The binder covers a mostly helical patch, with an adjoining loop, on a NIPSNAP domain-containing protein from Paenibacillus. Leucine and proline side chains lie there among charged and polar neighbors.

Target sequence: MCIVFVEYRIDASYRLPYLEWSQRLRDDFPQVELYEGTDQPGLFVELWSGLSDEQYRFMRAVRTRKDEYAAEPGAWDGIDPERWASLGQWVPGGCAKIHIWQFQKVK

Starting binder, a 117-residue nanobody: QLQLVESGGGLVQAGGSLRLSCTASGSTYTMGWFRQGPGKEREFVAVINWENGKTYYVDSVKGRFTISRDNAKNTLYLQMNSLKSEDTAVYYCAAVNVKTPTDEIYWGKGTRVTVSS

This is the structural model for those sequences.
């Protein structure tokens, strides 16, 4: 069993559009839970469960290297790649500061 | 406790202008505008930071729309110029109370803008 961990900071000036975006994300994807740092306001963590390796690779490519996405049709059928585009505009340092890791359960 | 009341929507021809207003009944917030066009998901339009007055816009409205506020009247404005048919939507005022630990978004009921060609 694997989880996917996504971490980024949100510029305080974009908090309103980010929170609206994040609610729509959570409404559309029951696999994700969202957390904000208790000692680090503006630091957010998405915790994804149940993603396939293909979905993980697609998410990593699109969210951290938007221009390199186009190569894997069908990984997230019905999802608009433009859904992720706004997030980089709200993260200081852009998409390069969106950190995504997959973790395997230790047996 | 927070109530948001929008006004200023209506029917306007392409190239025209409208000003939307949103009156808030509560204390200081980060406030903004969203819109939902026919058959579309709601999208962000503009936001203004209460403390420093910095503004941010979605690319499609930059140079045409101006968000502003009047602190004395506790009122948020959206000046919409050079309107296009694609700007037709219900416009929603929204606010986040940055002084509470909750991430609750407060929404107005919306005001309809129709841009005719």
């Amino acid at each position: 069993m694997c989880i996917v961990f996504v971490e980024y900071r949100i510029d305080a000036s974009y908090r309103l559009p980010y929170l609206e975006w994040s609610q729509r994300l959570r409404d559309d994807f029951p696999q994700v839970e969202l957390y904000e740092g208790t000692d680090q306001p503006g630091l957010f963590v998405e915790l994804w469960s149940g993603l396939s390796d293909e979905q993980y690779r697609f998410m990593r490519a699109v969210r951290t290297r938007k221009d390199e996405y186009a190569a894997e049709p069908g990984a997230w059928d019905g999802i608009d790649p433009e859904r992720w585009a706004s997030l980089g505009q709200w993260v200081p340092g852009g998409c390069a500061k969106i950190h995504i890791w997959q973790f395997q359960k230790v047996k | 406790q927070l109530q948001l009341v929008e006004s200023g929507g209506g029917l306007v021809q392409a190239g025209g202008s409208l000003r939307l207003s949103c009156t808030a009944s509560g204390s200081t917030y980060t406030m903004g505008w969203f819109r939902q066009g026919p058959g579309k998901e709601r999208e962000f339009v503009a936001v203004i930071n209460w403390e420093n007055g910095k503004t941010y816009y979605v690319d499609s409205v930059k140079g045409r729309f101006t968000i502003s506020r009047d602190n004395a009247k506790n009122t948020l404005y959206l000046q919409m110029n050079s309107l296009k048919s694609e700007d037709t939507a219900v416009y929603y005022c929204a606010a986040v109370n940055v002084k509470t630990p909750t991430d609750e978004i407060y929404w107005g009921k919306g005001t309809r803008v129709t841009v005719s060609s």

Numbering is sequential along each chain, not by an antibody scheme. All structures and binding effects here are predicted by computation; none was measured.

## Variant 1

Binder Asp103, in the CDR3 loop, grazes target Leu19. What does D103T do?

The modelled interface deteriorates sharply, and the binder cannot be placed reliably. Aspartate's charge may matter more than its slight contact suggests.

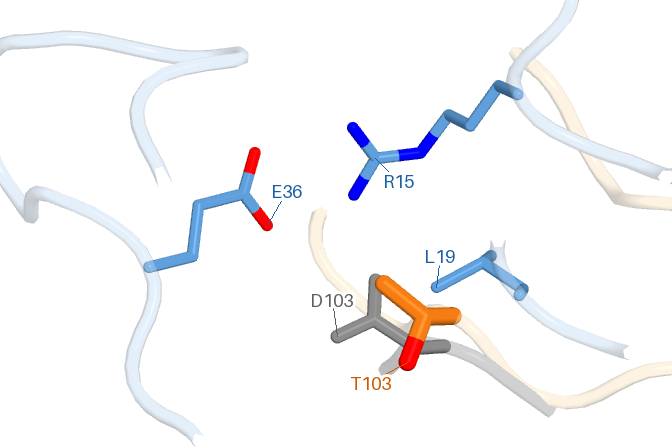
D103T overlaid on the earlier pose, with the old side chain gray, the new orange, and target Arg15, Leu19 and Glu36 blue. The close-ups each come from a single predicted structure, whose polar contacts are dashed; some don't hold up in repeat predictions, and the text doesn't count them.

## Variant 2

Binder Val96 and Ile105 rest against target Leu16 and Leu19, which Thr30 and Asp103 respectively brush. How does combining T30V, V96I, D103H and I105N fare?

It is strongly disfavored by the calculation, with no dependable pose. Polar asparagine may suit the leucines poorly, though no substitution is isolated.

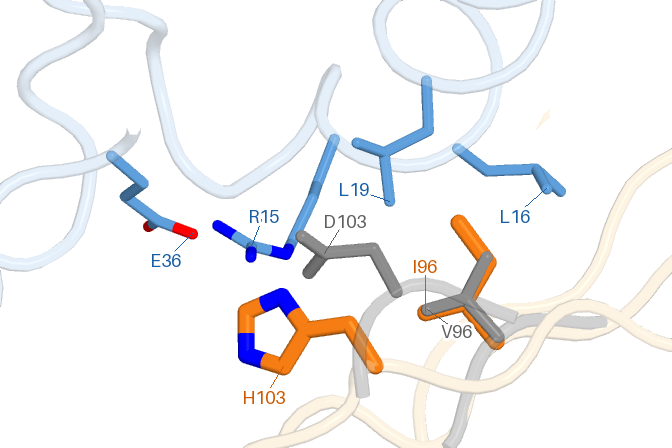
V96I and D103H overlaid on the earlier pose near target Leu16 and Leu19.

## Variant 3

Binder Asn49, in CDR2, lightly contacts target Ser13. What follows from N49L?

It is predicted to be deleterious, and the binder's placement becomes uncertain. Leucine may fit badly beside a small polar residue.

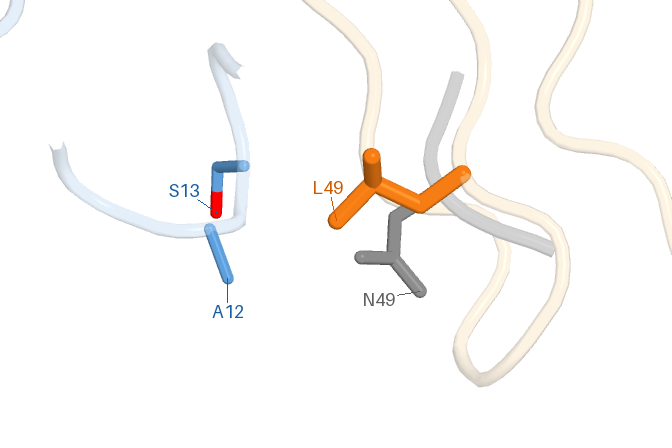
N49L beside target Ala12 and Ser13.

## Variant 4

Binder Thr30 and Ala95 skim target Leu16, Asp103 skims Leu19, and Ile105 covers both. What happens with T30G, A95Q, D103Y and I105N?

The variant is far inferior by the score. Its contacts cannot be resolved, leaving the cause open.

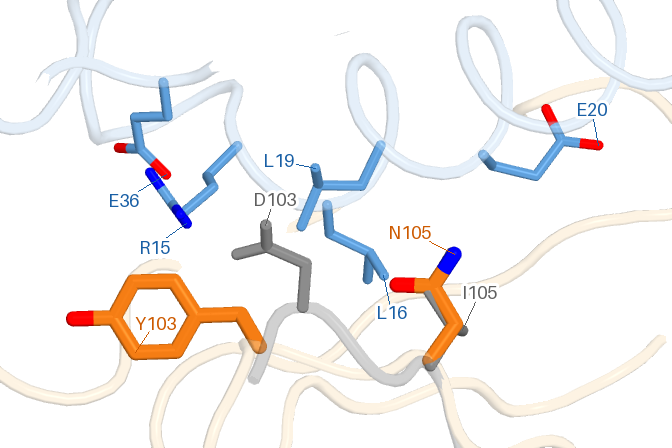
D103Y and I105N overlaid on the earlier pose near target Leu16, Leu19 and Glu20.

## Variant 5

How does D103S fare, given binder Asp103's marginal contact with target Leu19?

The modelled interface deteriorates. Serine keeps that contact, and binder Glu41 now meets target Arg24, so contacts do not explain the loss. Both serine and threonine remove a negative charge, which may be the cost.

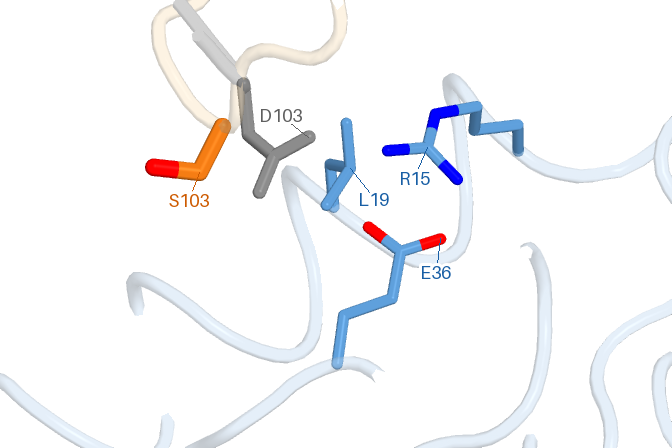
D103S near target Arg15, Leu19 and Glu36.

## Variant 6

Binder Gly32 and Ala95 border target Leu16, Ile105 presses against it, and Tyr56 meets target Tyr14. What do G32W, Y56T, A95E and I105Y do?

Together they are predicted to be highly deleterious, yielding no trustworthy pose. Added bulk and charge around target Leu16 could be responsible.

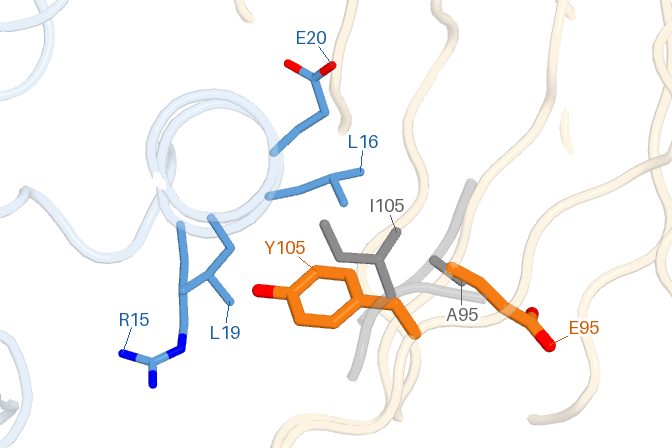
I105Y and A95E overlaid on the earlier pose near target Leu16, Leu19 and Glu20.

## Variant 7

Binder Thr30, in CDR1, just reaches target Leu16. What is the effect of T30S?

It is predicted to be neutral and is not kept. Serine still grazes the leucine, while binder Val96 loses it and binder Tyr29 gains target Arg15. Threonine's methyl group seems dispensable.

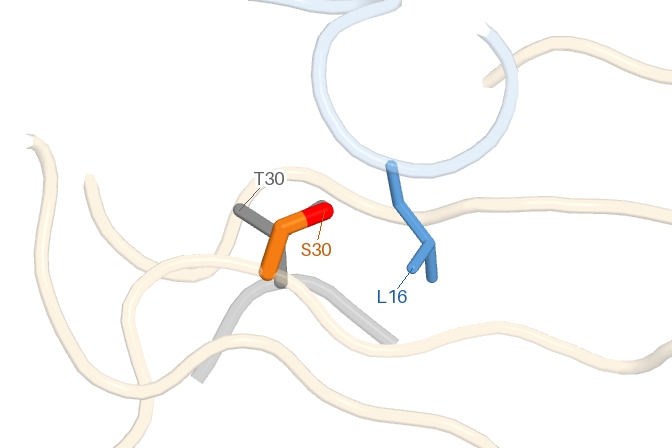
T30S beside target Leu16.

## Variant 8

Binder Tyr29 has no steady contact, Asn49 and Asp103 have slight ones, and Ile105 spans target Leu16, Leu19 and Glu20. What comes of Y29F, N49L, D103G and I105V?

The calculation strongly disfavors the set and finds no reliable placement. N49L, disfavored alone, may contribute.

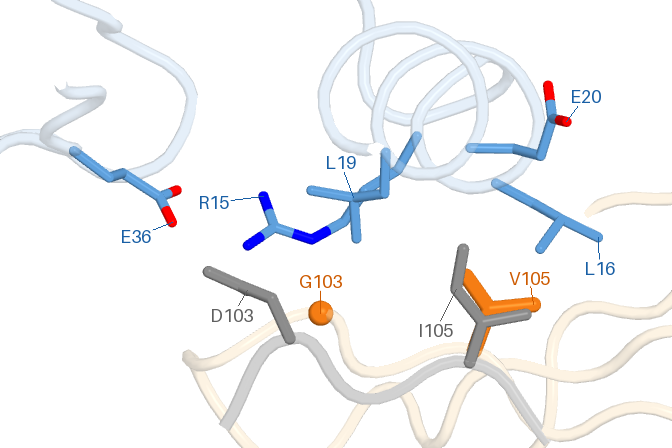
I105V and D103G overlaid on the earlier pose near target Leu16, Leu19 and Glu20.

## Variant 9

Binder Val47, just before CDR2, lies against target Leu16 and Pro17. How does V47G compare?

It is inferior by the score. Glycine makes no lasting target contact, so lost hydrophobic packing is the likely reason.

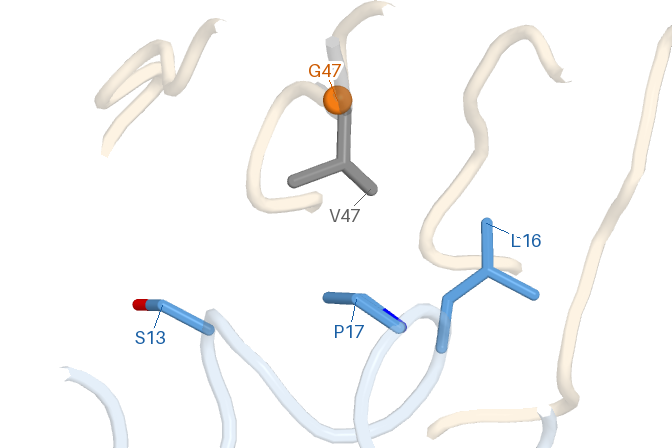
V47G near target Ser13, Leu16 and Pro17.

## Variant 10

Binder Val47, Ala94 and Val96 surround target Leu16, while Asp103 brushes target Leu19. What about V47L, A94V, V96L and D103Y?

The modelled interface deteriorates greatly, without a credible pose. Larger side chains may crowd target Leu16, although losing binder Asp103 could suffice.

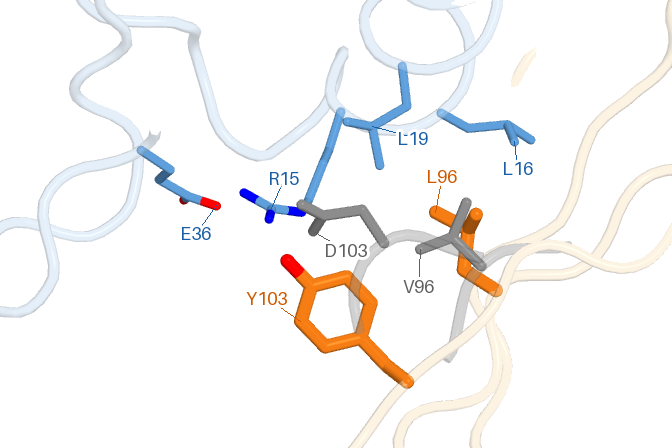
D103Y and V96L overlaid on the earlier pose near target Arg15, Leu16 and Leu19.

## Variant 11

Binder Tyr56, just after CDR2, leans on target Tyr14. What does Y56R do to the starting design?

The modelled interface improves greatly, making this the best design so far. Arginine keeps the Tyr14 contact, forms a salt bridge with target Asp11, and packs against and hydrogen-bonds to target Ser13. Its long stem and charged tip probably suit this polar loop. Elsewhere, binder Glu41 pairs with target Arg83, and binder Arg42 settles against target Glu20, though near the like-charged Arg24.

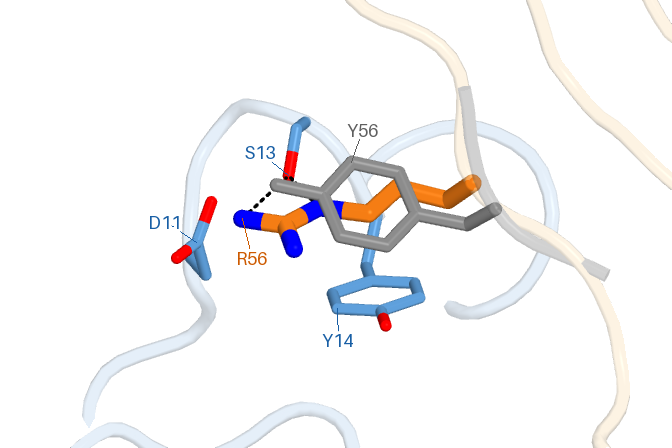
Y56R beside target Asp11, Ser13 and Tyr14.

## Variant 12

Binder Arg56 now holds the target loop, Val96 and Ile105 contact target Leu16, and Met31 grazes it. How do M31L, R56Y, V96A and I105N fare?

They are far inferior by the score, with no settled pose. Giving up arginine's polar contacts probably contributes.

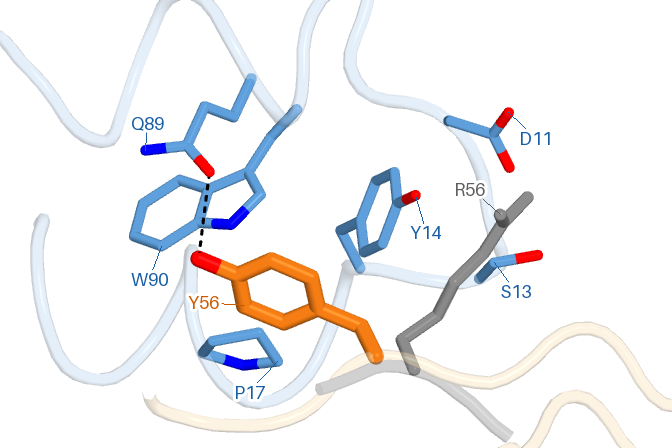
R56Y near target Asp11, Ser13 and Tyr14.

## Variant 13

In the best design so far, binder Asn49 skims target Ala12 and Ser13, Ala94 and Ile105 adjoin target Leu16, and Asp103 pairs with target Arg26. What follows from N49T, A94Y, D103Y and I105R?

A strongly deleterious effect is predicted, and placement is uncertain. Removing a salt bridge and putting charge against leucine are plausible causes.

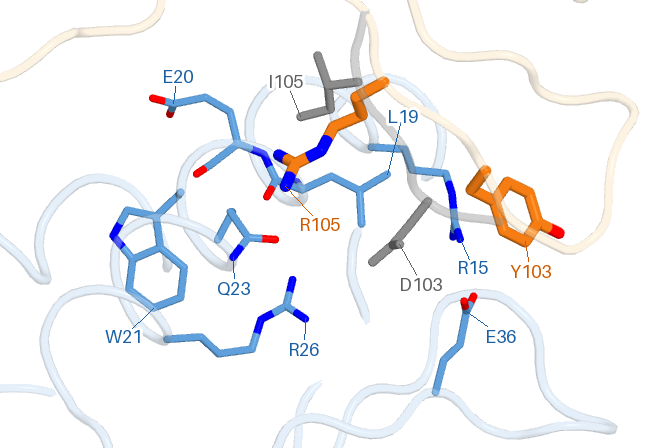
I105R and D103Y overlaid on the earlier pose near target Leu19, Glu20 and Arg26.

## Variant 14

Binder Met31 and Gly32 scarcely reach target Leu16, Asn49 skims the target loop, and Thr102 has no steady partner. What happens with M31F, G32A, N49T and T102D?

The variant is superior by the score and becomes the best design so far. Ala32 fits against target Leu16 and Thr49 against target Ser13, while Phe31 stays marginal and Asp102 unengaged. Binder Phe34 and Val47 lose target Leu16, and binder Asp103 nears the like-charged target Glu36. The new packing may explain the gain, but no single substitution can be credited.

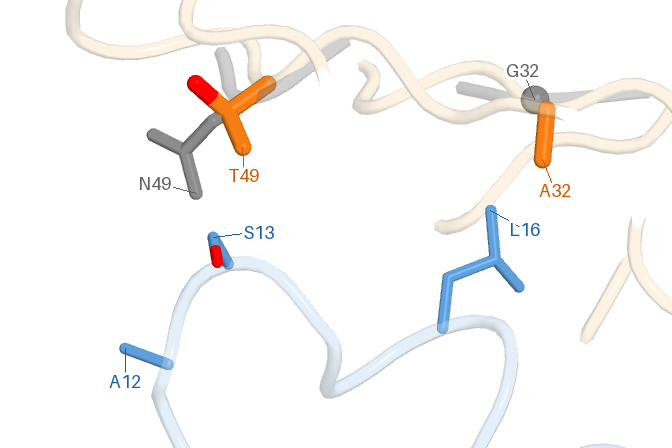
N49T and G32A beside target Ala12, Ser13 and Leu16.

## Variant 15

Binder Ala32 meets target Leu16, Arg56 and Asp103 now pair with target Asp11 and Arg15 respectively, and Val98 lacks a steady contact. What do A32G, R56Y, V98P and D103S do?

The modelled interface deteriorates severely, leaving no reliable pose. Losing both salt bridges is a likely contributor.

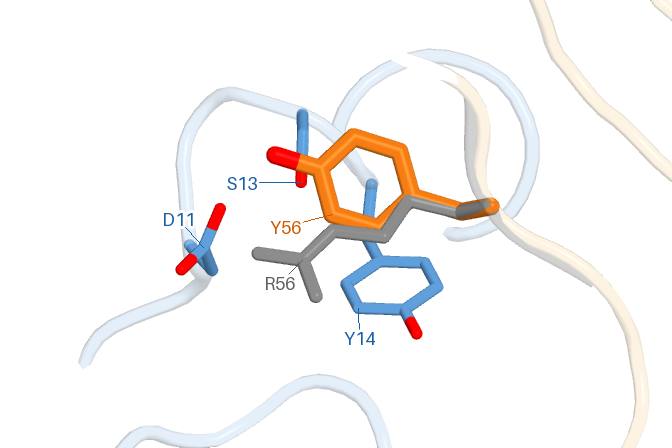
R56Y overlaid on the earlier pose near target Asp11, Ser13 and Tyr14.

## Variant 16

Binder Ala32, just after CDR1, sits against target Leu16. How does A32V fare?

It is heavily disfavored by the calculation, and no clear pose emerges. A space that accepts glycine or alanine is probably too tight for branched valine.

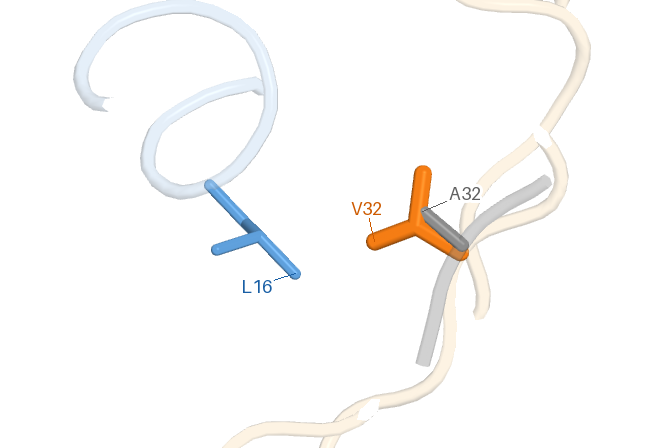
A32V beside target Leu16.

## Variant 17

Binder Phe31 brushes target Leu16, Ile105 covers it, and Arg56 and Asp103 make salt bridges. What results from F31P, R56Q, D103G and I105V?

The set is far inferior by the score and cannot be placed with confidence. Lost charges or a backbone strained by proline could explain this.

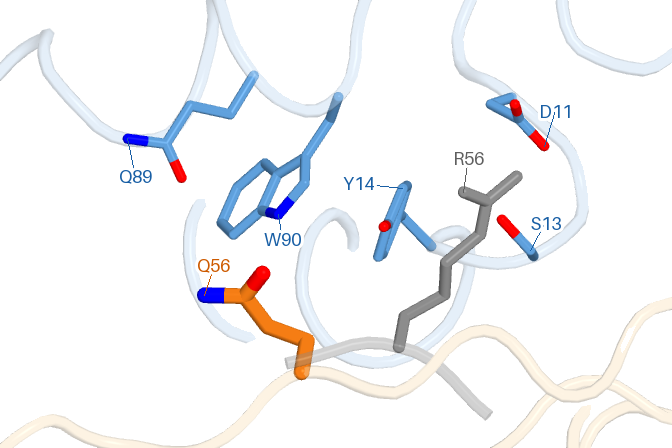
R56Q near target Asp11, Ser13 and Tyr14.

## Variant 18

Binder Ala32 and Ile105 contact target Leu16 closely, Phe31 and Ala94 lightly. What about F31Y, A32V, A94Y and I105Y?

The combination is predicted to be very deleterious, with its pose unresolved. A32V may be enough, given its effect alone.

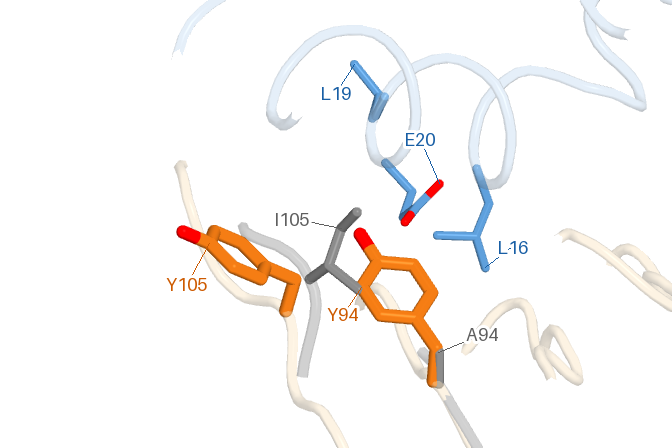
I105Y and A94Y overlaid on the earlier pose near target Leu16, Leu19 and Glu20.

## What this target wants

The overall best is variant 14, carrying M31F, G32A, N49T, Y56R and T102D. It is far superior to the start by the score, and its interface is confidently predicted.

Final sequence: QLQLVESGGGLVQAGGSLRLSCTASGSTYTFAWFRQGPGKEREFVAVITWENGKTRYVDSVKGRFTISRDNAKNTLYLQMNSLKSEDTAVYYCAAVNVKTPDDEIYWGKGTRVTVSS

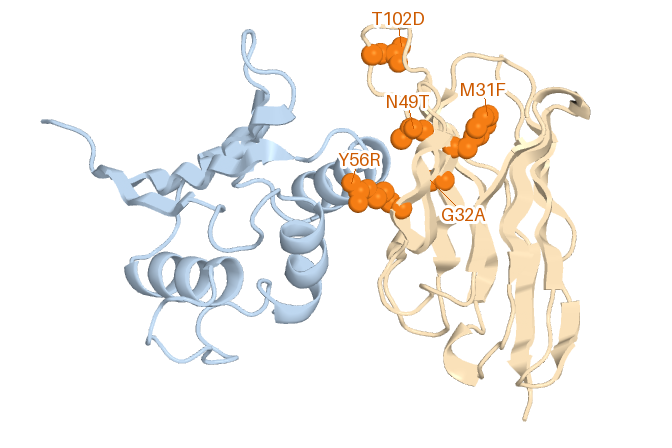
The final complex, with the target pale blue, the binder pale orange, and side chains that differ from the start as orange spheres.

The predictions favor a compact hydrophobic surface around target Leu16 and Leu19, supplied by binder Ala32, Val96 and Ile105. Binder Phe34, Phe44 and Trp107 extend it over target Pro17 and Glu20. At the target's loop, the clearest preference is for binder Arg56, reaching Asp11, Ser13 and Tyr14, with Thr49 accepted beside it. Further salt bridges join binder Glu41 to target Arg24 and Arg83, binder Arg42 to target Glu20, and binder Asp103 to target Arg15.

On the binder, the predictions disfavor valine at 32, glycine at 47, leucine at 49, and serine or threonine at 103. They also lean against bulk at 94 and replacing Ile105, although those changes were tried only in combinations.